Engineer: What surface of the target does this binder cover?

Analyst: A mostly helical face of a kinesin light chain from Rotaria, along with some connecting loops. The target sequence may be just one domain of the protein.

Engineer: The target sequence is: MGEYSKALEYYEKDLDIMKKALPSTHPHLAMSYNNIGAVYNDMGEYSKALEYYEKDLDIMKEALPPAHPDLASSYSCIGKVHKNMGEYSKALPLLEKALSIRLKSLPSTHPHIKSVLNAIARVKEKF

The starting design, a 93-residue minibinder, is: MYVFTIKAEGRISTGVIPEDDEEAVKKVLEFGKKVVEKYRKKGEDITFKELHKEVEKYLKENGLPYERPFFDGLSDFIVPAFEIDLSVYKVKQ

Computed backbone of the complex, before any changes:
């Protein structure tokens, strides 16, 4: 629990600095939100994780083309939260979208492909 | 003051250059180009942890401040060499 508090403190400080340096629509600001979402997901605070990941995704969708690798990371993160919450019908389309994007630029043996494939397999087992 | 960023596929880490130290900005940008060139030439992927270690070592050797995230979940993130980006932004007053 202390590690999570320190991580949040650092990433919130990071977010404050990035807000002063970048416009609210900048993809790097979205990544600062993503970092905070990741900590909340690891804490099991899924509602808060989704809140921050949605801020990430909203910026990324507006700033980047649909097949951009950074957008795949956003979809994967949200999909995994829904998986952890047992919301498999919501998780699957997001994880498959992340897979589709990653396959355009990465070999099928790449760890990012394997990670999202494993998440998809686990979700599909629950149908 | 300036913030520099190291990003790869949806993940980002930051460091701070205090004051308006333009020489430090130039050093960070030159180093960033060298790191990108090194890994693109090798054609090898690198973990985010390995990238952070290389940047941290350079900053320490040159007396530059750098804050590293404590959250280890970022450390195993694989970075395709062509996606590594290092940028510097001036923080508005």
């Amino acid at each position: 629990m202390g590690e999570y508090s320190k991580a949040l403190e650092y990433y919130e400080k990071d977010l404050d600095i990035m807000k002063k340096a970048l416009p609210s629509t900048h993809p790097h600001l979205a990544m600062s939100y993503n970092n905070i979402g990741a900590v909340y997901n690891d804490m099991g605070e899924y509602s808060k994780a989704l809140e921050y990941y949605e801020k990430d995704l909203d910026i990324m969708k507006e700033a980047l083309p649909p097949a951009h690798p950074d957008l795949a990371s956003s979809y994967s993160c949200i999909g995994k939260v829904h998986k952890n919450m047992g919301e498999y019908s919501k998780a699957l389309p997001l994880l498959e979208k992340a897979l589709s994007i990653r396959l355009k630029s990465l070999p099928s043996t790449h760890p990012h492909i394997k990670s999202v494939l494993n998440a998809i397999a686990r979700v599909k087992e629950k149908f | 003051m300036y913030v520099f960023t190291i990003k790869a596929e949806g993940r980002i880490s930051t460091g701070v250059i205090p004051e308006d130290d333009e020489e430090a900005v130039k050093k960070v940008l030159e180093f960033g180009k060298k790191v990108v060139e090194k890994y693109r030439k090798k054609g090898e992927d690198i973990t985010f942890k390995e990238l952070h270690k290389e940047v941290e070592k350079y900053l320490k050797e040159n007396g530059l401040p750098y804050e590293r995230p404590f959250f280890d979940g970022l450390s195993d993130f694989i970075v395709p060499a062509f996606e590594i980006d290092l940028s510097v932004y001036k923080v508005k007053q």

How are they predicted to meet?

Analyst: The binder's first two strands lie across the target's Met18, His28 and Met31, and the loop between them reaches the target's Pro69, Asp70 and His112. Every structure and outcome here is computed, and none has experimental confirmation. Each mutant is compared with the template, meaning the best design so far.

Engineer: The binder's loop residue Phe71 rests against the target's Tyr11. Does F71V reduce predicted binding?

Analyst: No, predicted binding holds, and the template stays. Valine only grazes Tyr11, and the binder's Tyr89 stops packing on the target's His28. The aromatic ring at 71 seems dispensable.

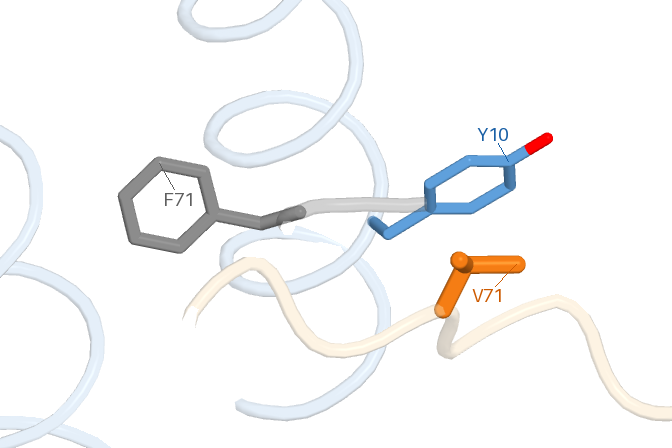
F71V near the target's Tyr10, with the old binder laid onto the new pose, the old side chain gray, the new one orange and target residues blue. Here and below, any dashes link polar atoms that lie close in one sampled model; a bond that most other predictions lack is treated as absent in the text.

Engineer: The binder's Glu9, in a loop, touches the target's Pro69, forms a salt bridge with Arg102 and hydrogen-bonds to His112, with backbone hydrogen bonds to Asp70 and Ser73. Its Ile12, on the second strand, packs on the target's His28 and Met31, with a backbone hydrogen bond to Asn35. Does E9N/I12K make a better or a worse binder?

Analyst: A worse one, by prediction, and its placement is uncertain. Putting a charge against methionine may be costly, but so may losing the salt bridge, and this pair cannot separate them.

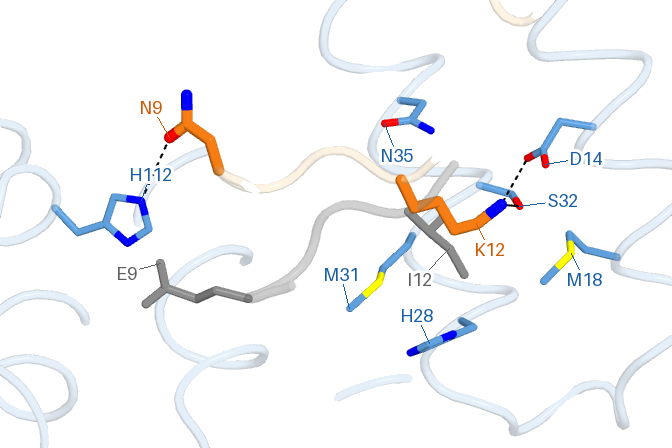
E9N/I12K with target residues including His28, Met31, Asn35 and His112.

Engineer: Take I12N alone, replacing that isoleucine on the target's His28 and Met31. Does it weaken or strengthen the grip?

Analyst: It weakens the modelled grip, and no reliable pose emerges. Asparagine is similar in size but polar, which suggests this patch needs a hydrocarbon side chain.

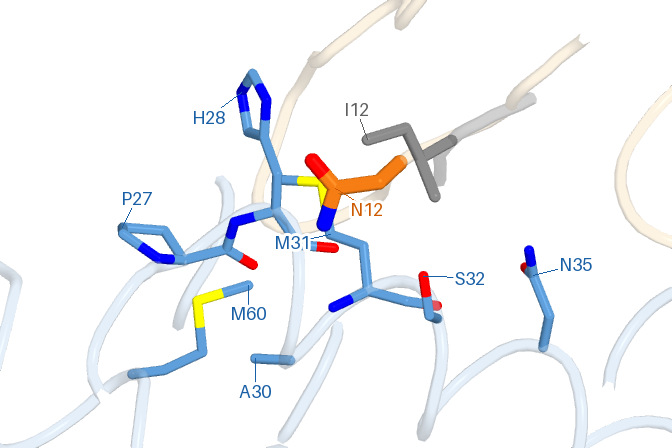
I12N laid onto the template's pose, near the target's His28, Met31 and Asn35.

Engineer: On the binder's first strand, Thr5 sits against the target's Met18. Does T5Q reduce binding?

Analyst: Yes, it reduces predicted binding, and the binder has no dependable position. Glutamine is longer and ends in a polar amide, probably a poor match for close packing on methionine.

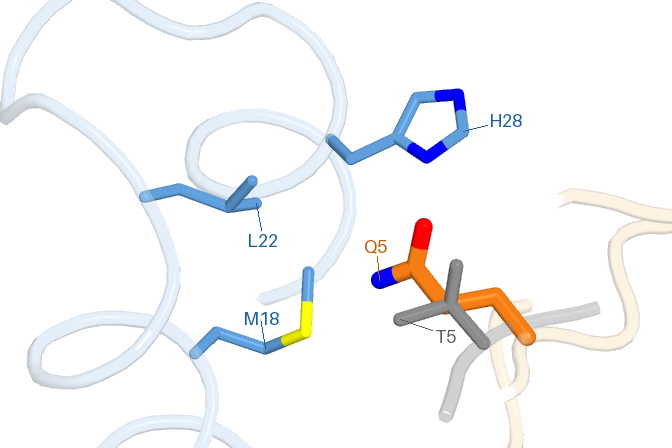
T5Q with the target's Met18, Leu22 and His28.

Engineer: In a binder loop, Phe70 brushes the target's Tyr10 and Phe71 packs on Tyr11. Is F70Y/F71L a better or a worse binder?

Analyst: A better one in the prediction, and it becomes the template. Tyr70 still only brushes Tyr10, and Leu71 has little contact with Tyr11. The contacts don't explain the gain, and neither mutation can take the credit alone.

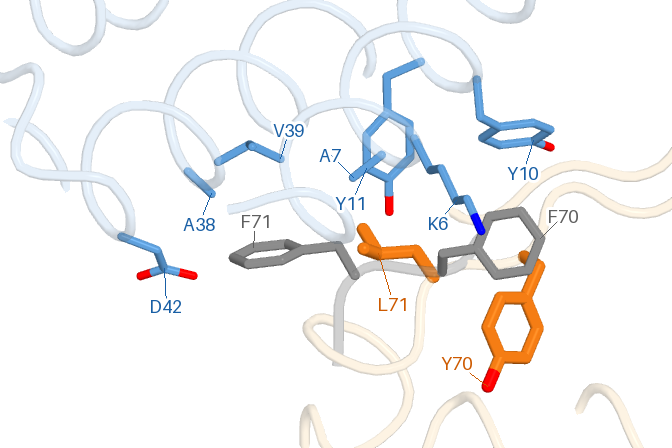
F70Y/F71L with target residues including Lys6, Ala7, Tyr10 and Tyr11.

Engineer: Back to the binder's Ile12, on the target's His28 and Met31. Does I12F weaken or strengthen the grip?

Analyst: It greatly weakens the predicted grip, leaving the docking unresolved. Being nonpolar is apparently not enough. A rigid ring may crowd the site and disturb the backbone hydrogen bond to the target's Asn35.

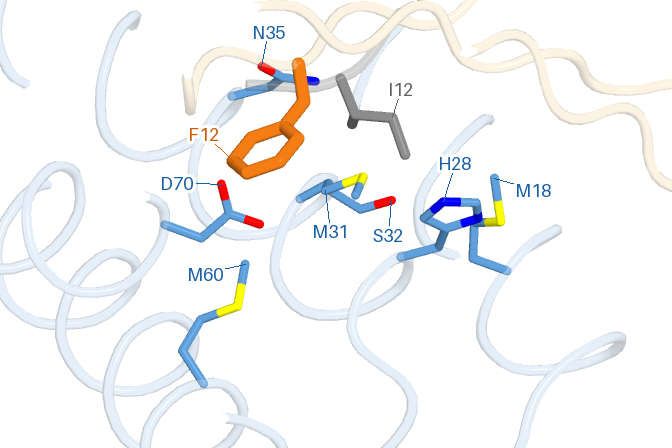
I12F with target residues including Met18, His28, Met31 and Asn35.

Engineer: The binder's Val3, on the first strand, contacts the target's Ile17 and Met18, while the binder's loop residue Pro69 lies on the target's Tyr10. Does V3W/P69W reduce binding?

Analyst: Yes, predicted binding falls sharply, with no trustworthy arrangement of the chains. Tryptophan may be too bulky at either site, and losing proline could loosen the loop. Either mutation, or both, could be responsible.

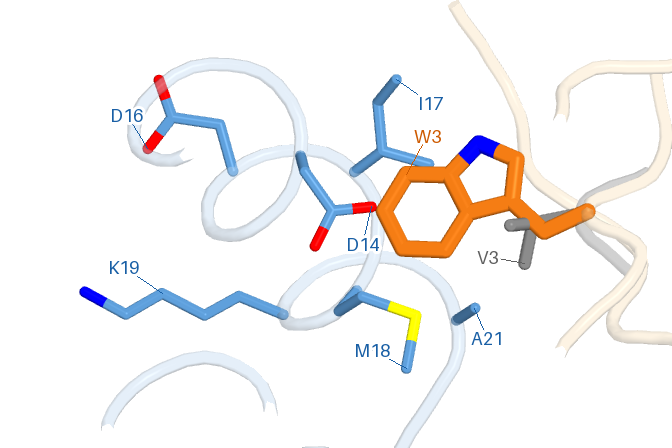
V3W laid onto the template's pose, near the target's Asp14, Ile17, Met18 and Ala21.

Engineer: The binder's loop residue Arg68 just grazes the target's Tyr10. Does R68S give a better or a worse binder?

Analyst: A worse one, as computed. Serine grazes Tyr10 too, but the backbone hydrogen bond between the binder's Lys92 and the target's Lys20 disappears. The effect may be indirect, since the local contacts don't account for it.

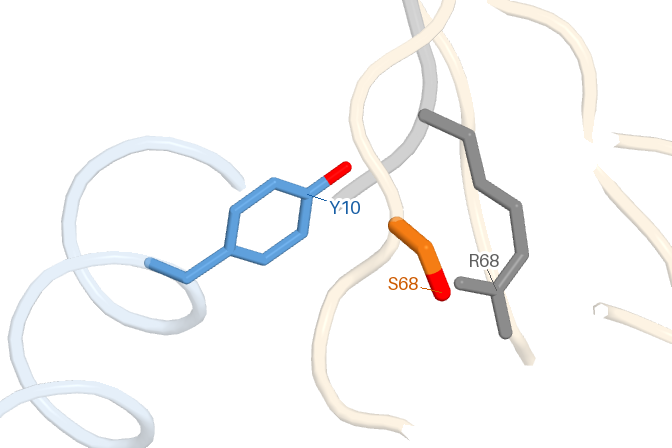
R68S beside the target's Tyr10.

Engineer: What about I12V, where the binder's isoleucine spans the target's His28 and Met31? Is the grip weaker or stronger?

Analyst: Weaker, the prediction says. Valine keeps Met31 and the backbone hydrogen bond to Asn35 but loses His28, and the binder's Glu9 comes off the target's Pro69. With lysine, asparagine and phenylalanine also faring badly, the site seems to need both the nonpolar character and the dimensions of isoleucine.

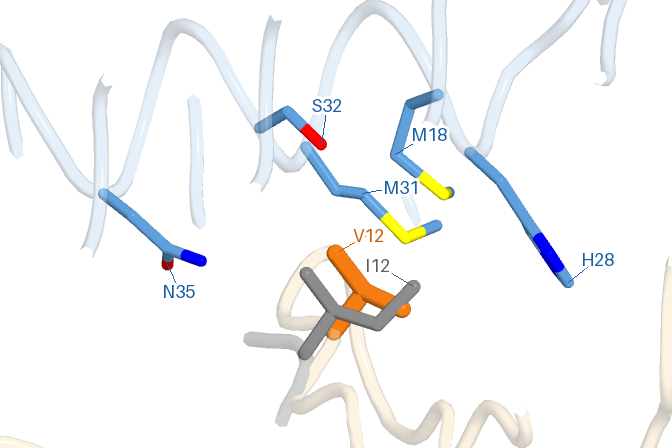
I12V with target residues including His28, Met31 and Asn35.

Engineer: In this template, the binder's Glu9 packs on the target's Pro69 and His112 and has polar links to Ser73, Arg102 and His112. Its Thr14, on the second strand, packs against and hydrogen-bonds to the target's Asp14. Does E9A/T14V reduce binding?

Analyst: Yes, modelled binding drops. Ala9 hardly reaches His112, and Val14 touches Asp14 and Met18 but lacks the hydroxyl for the hydrogen bond. The binder's Val3 also loses the target's Met18, and its Lys92 loses the backbone bond to Lys20. Both mutations remove interactions, so the cost cannot be pinned on one.

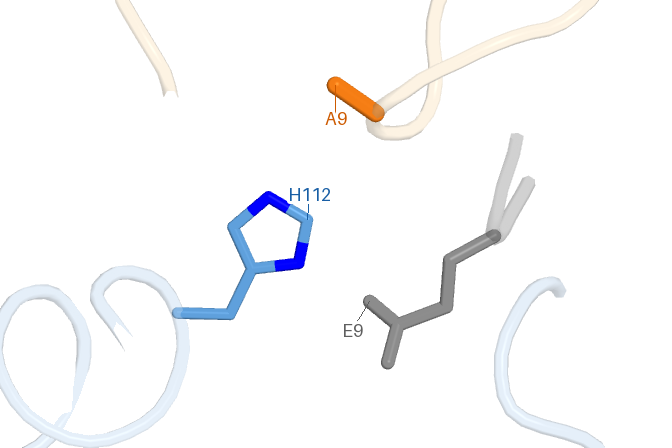
E9A near the target's His112, with the old binder laid onto the new pose.

Engineer: The binder's Leu74, in a loop, lies against the target's Tyr11 and Asn35 in this template. Is L74D a better or a worse binder?

Analyst: It is expected to be worse. Aspartate makes no lasting contact with the target. A short, charged side chain probably favors water over the surface that leucine covers.

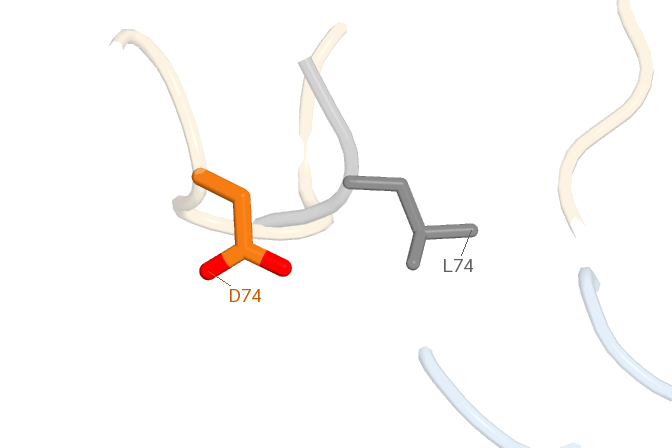
L74D, with no target residue close enough to be drawn.

Engineer: The binder's Thr14 has that packing and hydrogen bond with the target's Asp14. Does T14W weaken or strengthen the grip?

Analyst: It severely weakens the predicted grip, and no convincing pose remains. Tryptophan removes the hydroxyl and probably needs more room than there is between the strand and the target's helix.

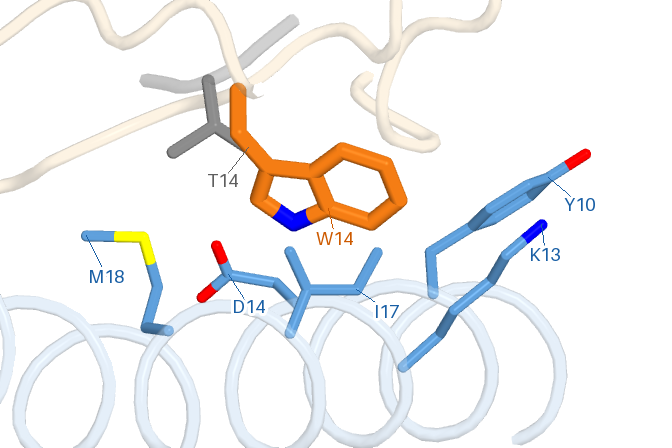
T14W with target residues including Tyr10, Asp14, Ile17 and Met18.

Engineer: The binder's Glu9 packs on the target's Pro69 and His112, pairs with Arg102 and hydrogen-bonds to Ser73 and His112. Does E9I reduce binding?

Analyst: No, it increases predicted binding, and this mutant becomes the template. Isoleucine keeps the packing on Pro69 and His112 while giving up the salt bridge and hydrogen bonds. Those polar links may barely repay the cost of stripping water from glutamate, whereas isoleucine can cover the rings without that penalty.

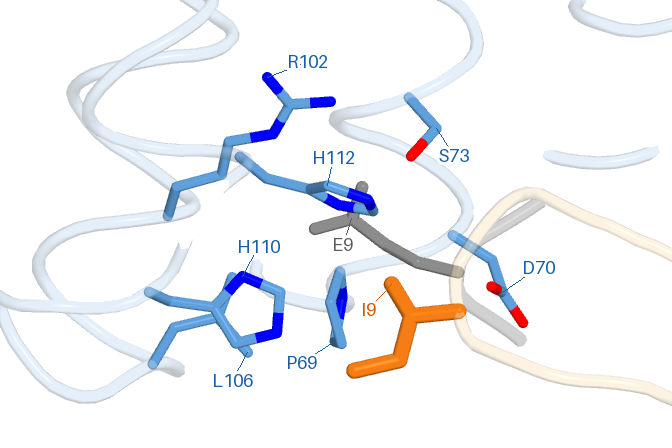
E9I with target residues including Pro69, Ser73, Arg102 and His112.

Engineer: Now the binder's Ile9 rests on the target's Pro69 and His112. Does I9Y make a better or a worse binder?

Analyst: A far worse one, by prediction. Tyrosine lies against the target's His110 and His112 and leaves Pro69. The larger ring likely cannot settle where isoleucine does, and the new histidine contact does not compensate.

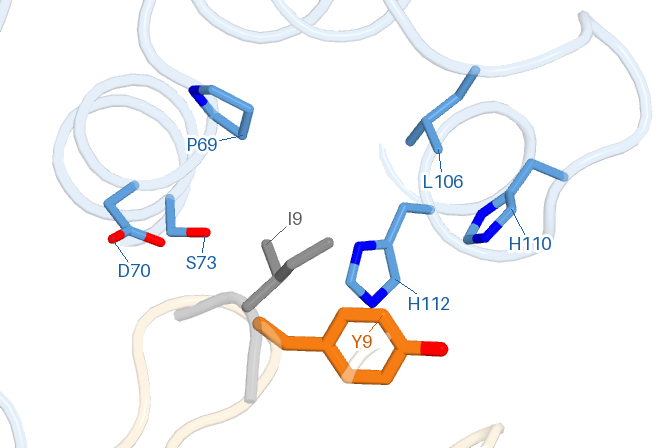
I9Y with target residues including Pro69, His110 and His112.

Engineer: Return to the binder's Thr5, against the target's Met18. Does T5V weaken or strengthen the grip?

Analyst: It strengthens the computed grip, and the template takes on Val5. The Met18 contact remains, and the binder's Val91 now also packs on the target's Ile17. Valine keeps threonine's branched shape with a methyl in place of the hydroxyl. Together with the glutamine result, that suggests Met18 prefers a compact, nonpolar partner.

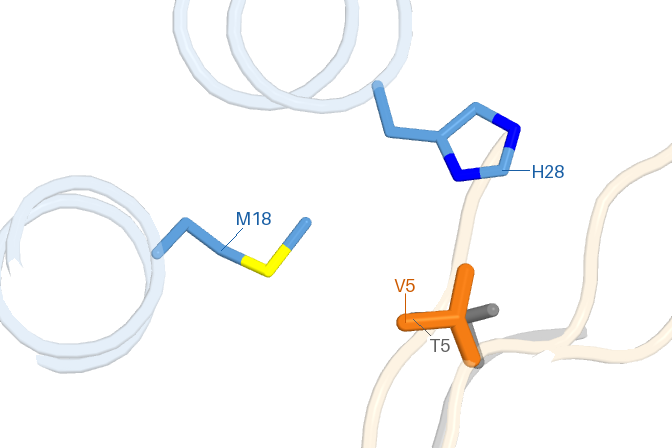
T5V with the target's Met18 and His28.

Engineer: The binder's loop residue Phe77 touches the target's His112 in the starting design but has no consistent contact in this template. Does F77E reduce binding?

Analyst: No, predicted binding is about the same, so the template keeps Phe77. Glutamate makes no regular contact either, which is probably why so large a chemical change matters so little.

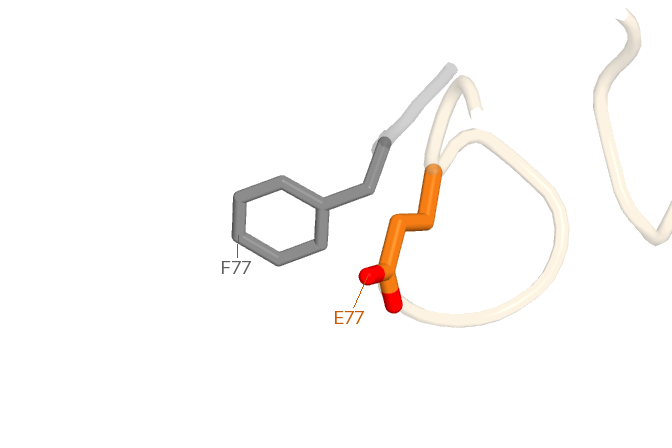
F77E, with no target residue near enough to appear.

Engineer: Is I9L, replacing the binder's isoleucine on the target's Pro69 and His112, a better or a worse binder?

Analyst: Worse, as modelled. Leucine holds His112 but loses the target's Pro69. The binder's Ile12 trades the target's His28 for Ser32, its Thr14 loses Met18, and its own Pro69 leaves the target's Tyr10. Leucine is the same size as isoleucine but branches farther from the backbone, so shape appears to matter, perhaps by setting how the whole binder sits.

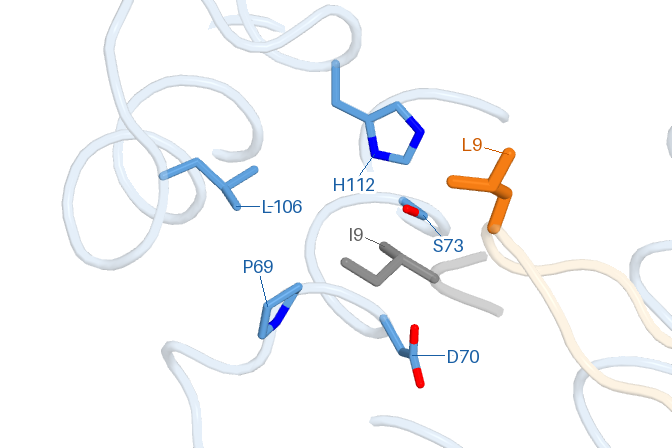
I9L with target residues including Pro69, Leu106 and His112.

Engineer: Besides Ile9 on the target's Pro69 and His112, the binder has Lys90 on its third strand, skimming the target's Lys20 and Ala21. Does I9H/K90E weaken or strengthen the grip?

Analyst: It weakens the predicted grip. His9 packs on and hydrogen-bonds to His112 but misses Pro69, while Glu90 still only skims Lys20 and Ala21. The binder's Ile12 gains the target's Ser32, but its Lys7 loses His28 and its Thr14 loses Met18. Losing the target's Pro69 echoes the tyrosine and leucine mutants, though the charge reversal at 90 could also contribute.

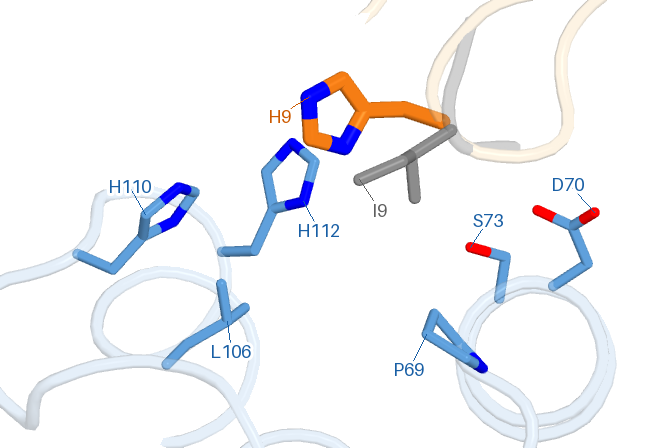
I9H with target residues including Pro69, His110 and His112.

Engineer: With the binder's Lys90 lightly touching the target's Lys20 and Ala21, does K90F reduce binding?

Analyst: No, predicted binding holds, and the template is unchanged. Phenylalanine only brushes Ala21. The binder's Tyr70 gains a hydrogen bond to the target's Glu3, while its Lys92 loses the backbone bond to Lys20. Position 90 seems too peripheral for a ring to add useful packing.

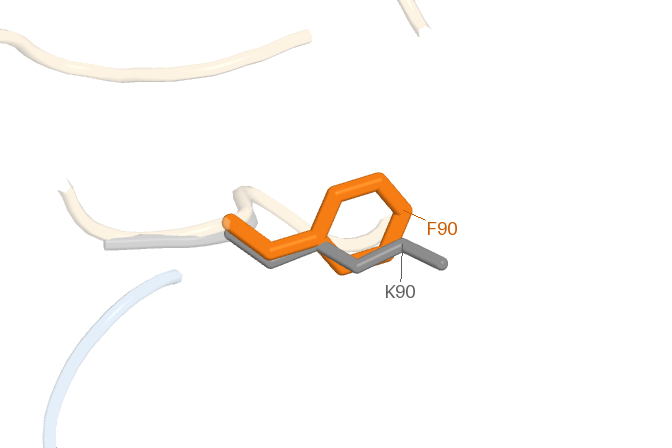
K90F, with no target residue within drawing range.

Engineer: Which design comes out best overall?

Analyst: The one carrying T5V/E9I/F70Y/F71L. It is predicted to bind far better than the starting design, with a confidently modelled interface.

Its sequence is: MYVFVIKAIGRISTGVIPEDDEEAVKKVLEFGKKVVEKYRKKGEDITFKELHKEVEKYLKENGLPYERPYLDGLSDFIVPAFEIDLSVYKVKQ

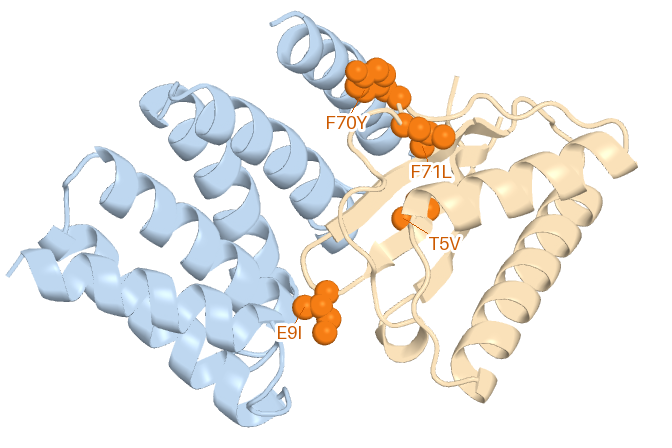
The final complex, with the target pale blue, the binder pale orange and the side chains that differ from the start as orange spheres.

Engineer: What does this target want from a binder?

Analyst: The predictions favor compact, branched, nonpolar side chains at the core of the interface. That means binder Val3 on the target's Ile17 and Met18, Val5 on Met18, Ile12 on His28 and Met31, and Ile9 on Pro69 and His112. At 9 and 12, even close relatives of isoleucine fall short.

Around that core, the best model has the binder's Thr14 hydrogen-bonded to the target's Asp14 and Tyr10, Lys7 in a salt bridge with Asp70, and Tyr89 on Leu22 and His28. The backbones of binder Gly10, Ile12 and Lys92 hydrogen-bond to the target's Asp70, Asn35 and Lys20, respectively. The binder's Pro69 and Tyr70 cover the target's Tyr10, with Tyr70 favored as a pair with Leu71.

The predictions argue against large rings at binder positions 9, 12 and 14, polar amides at 5 and 12, aspartate in place of Leu74 and serine in place of Arg68. Positions 71, 77 and 90 each tolerate a quite different side chain. On this surface, close nonpolar fit is favored, even at the price of the salt bridge at position 9.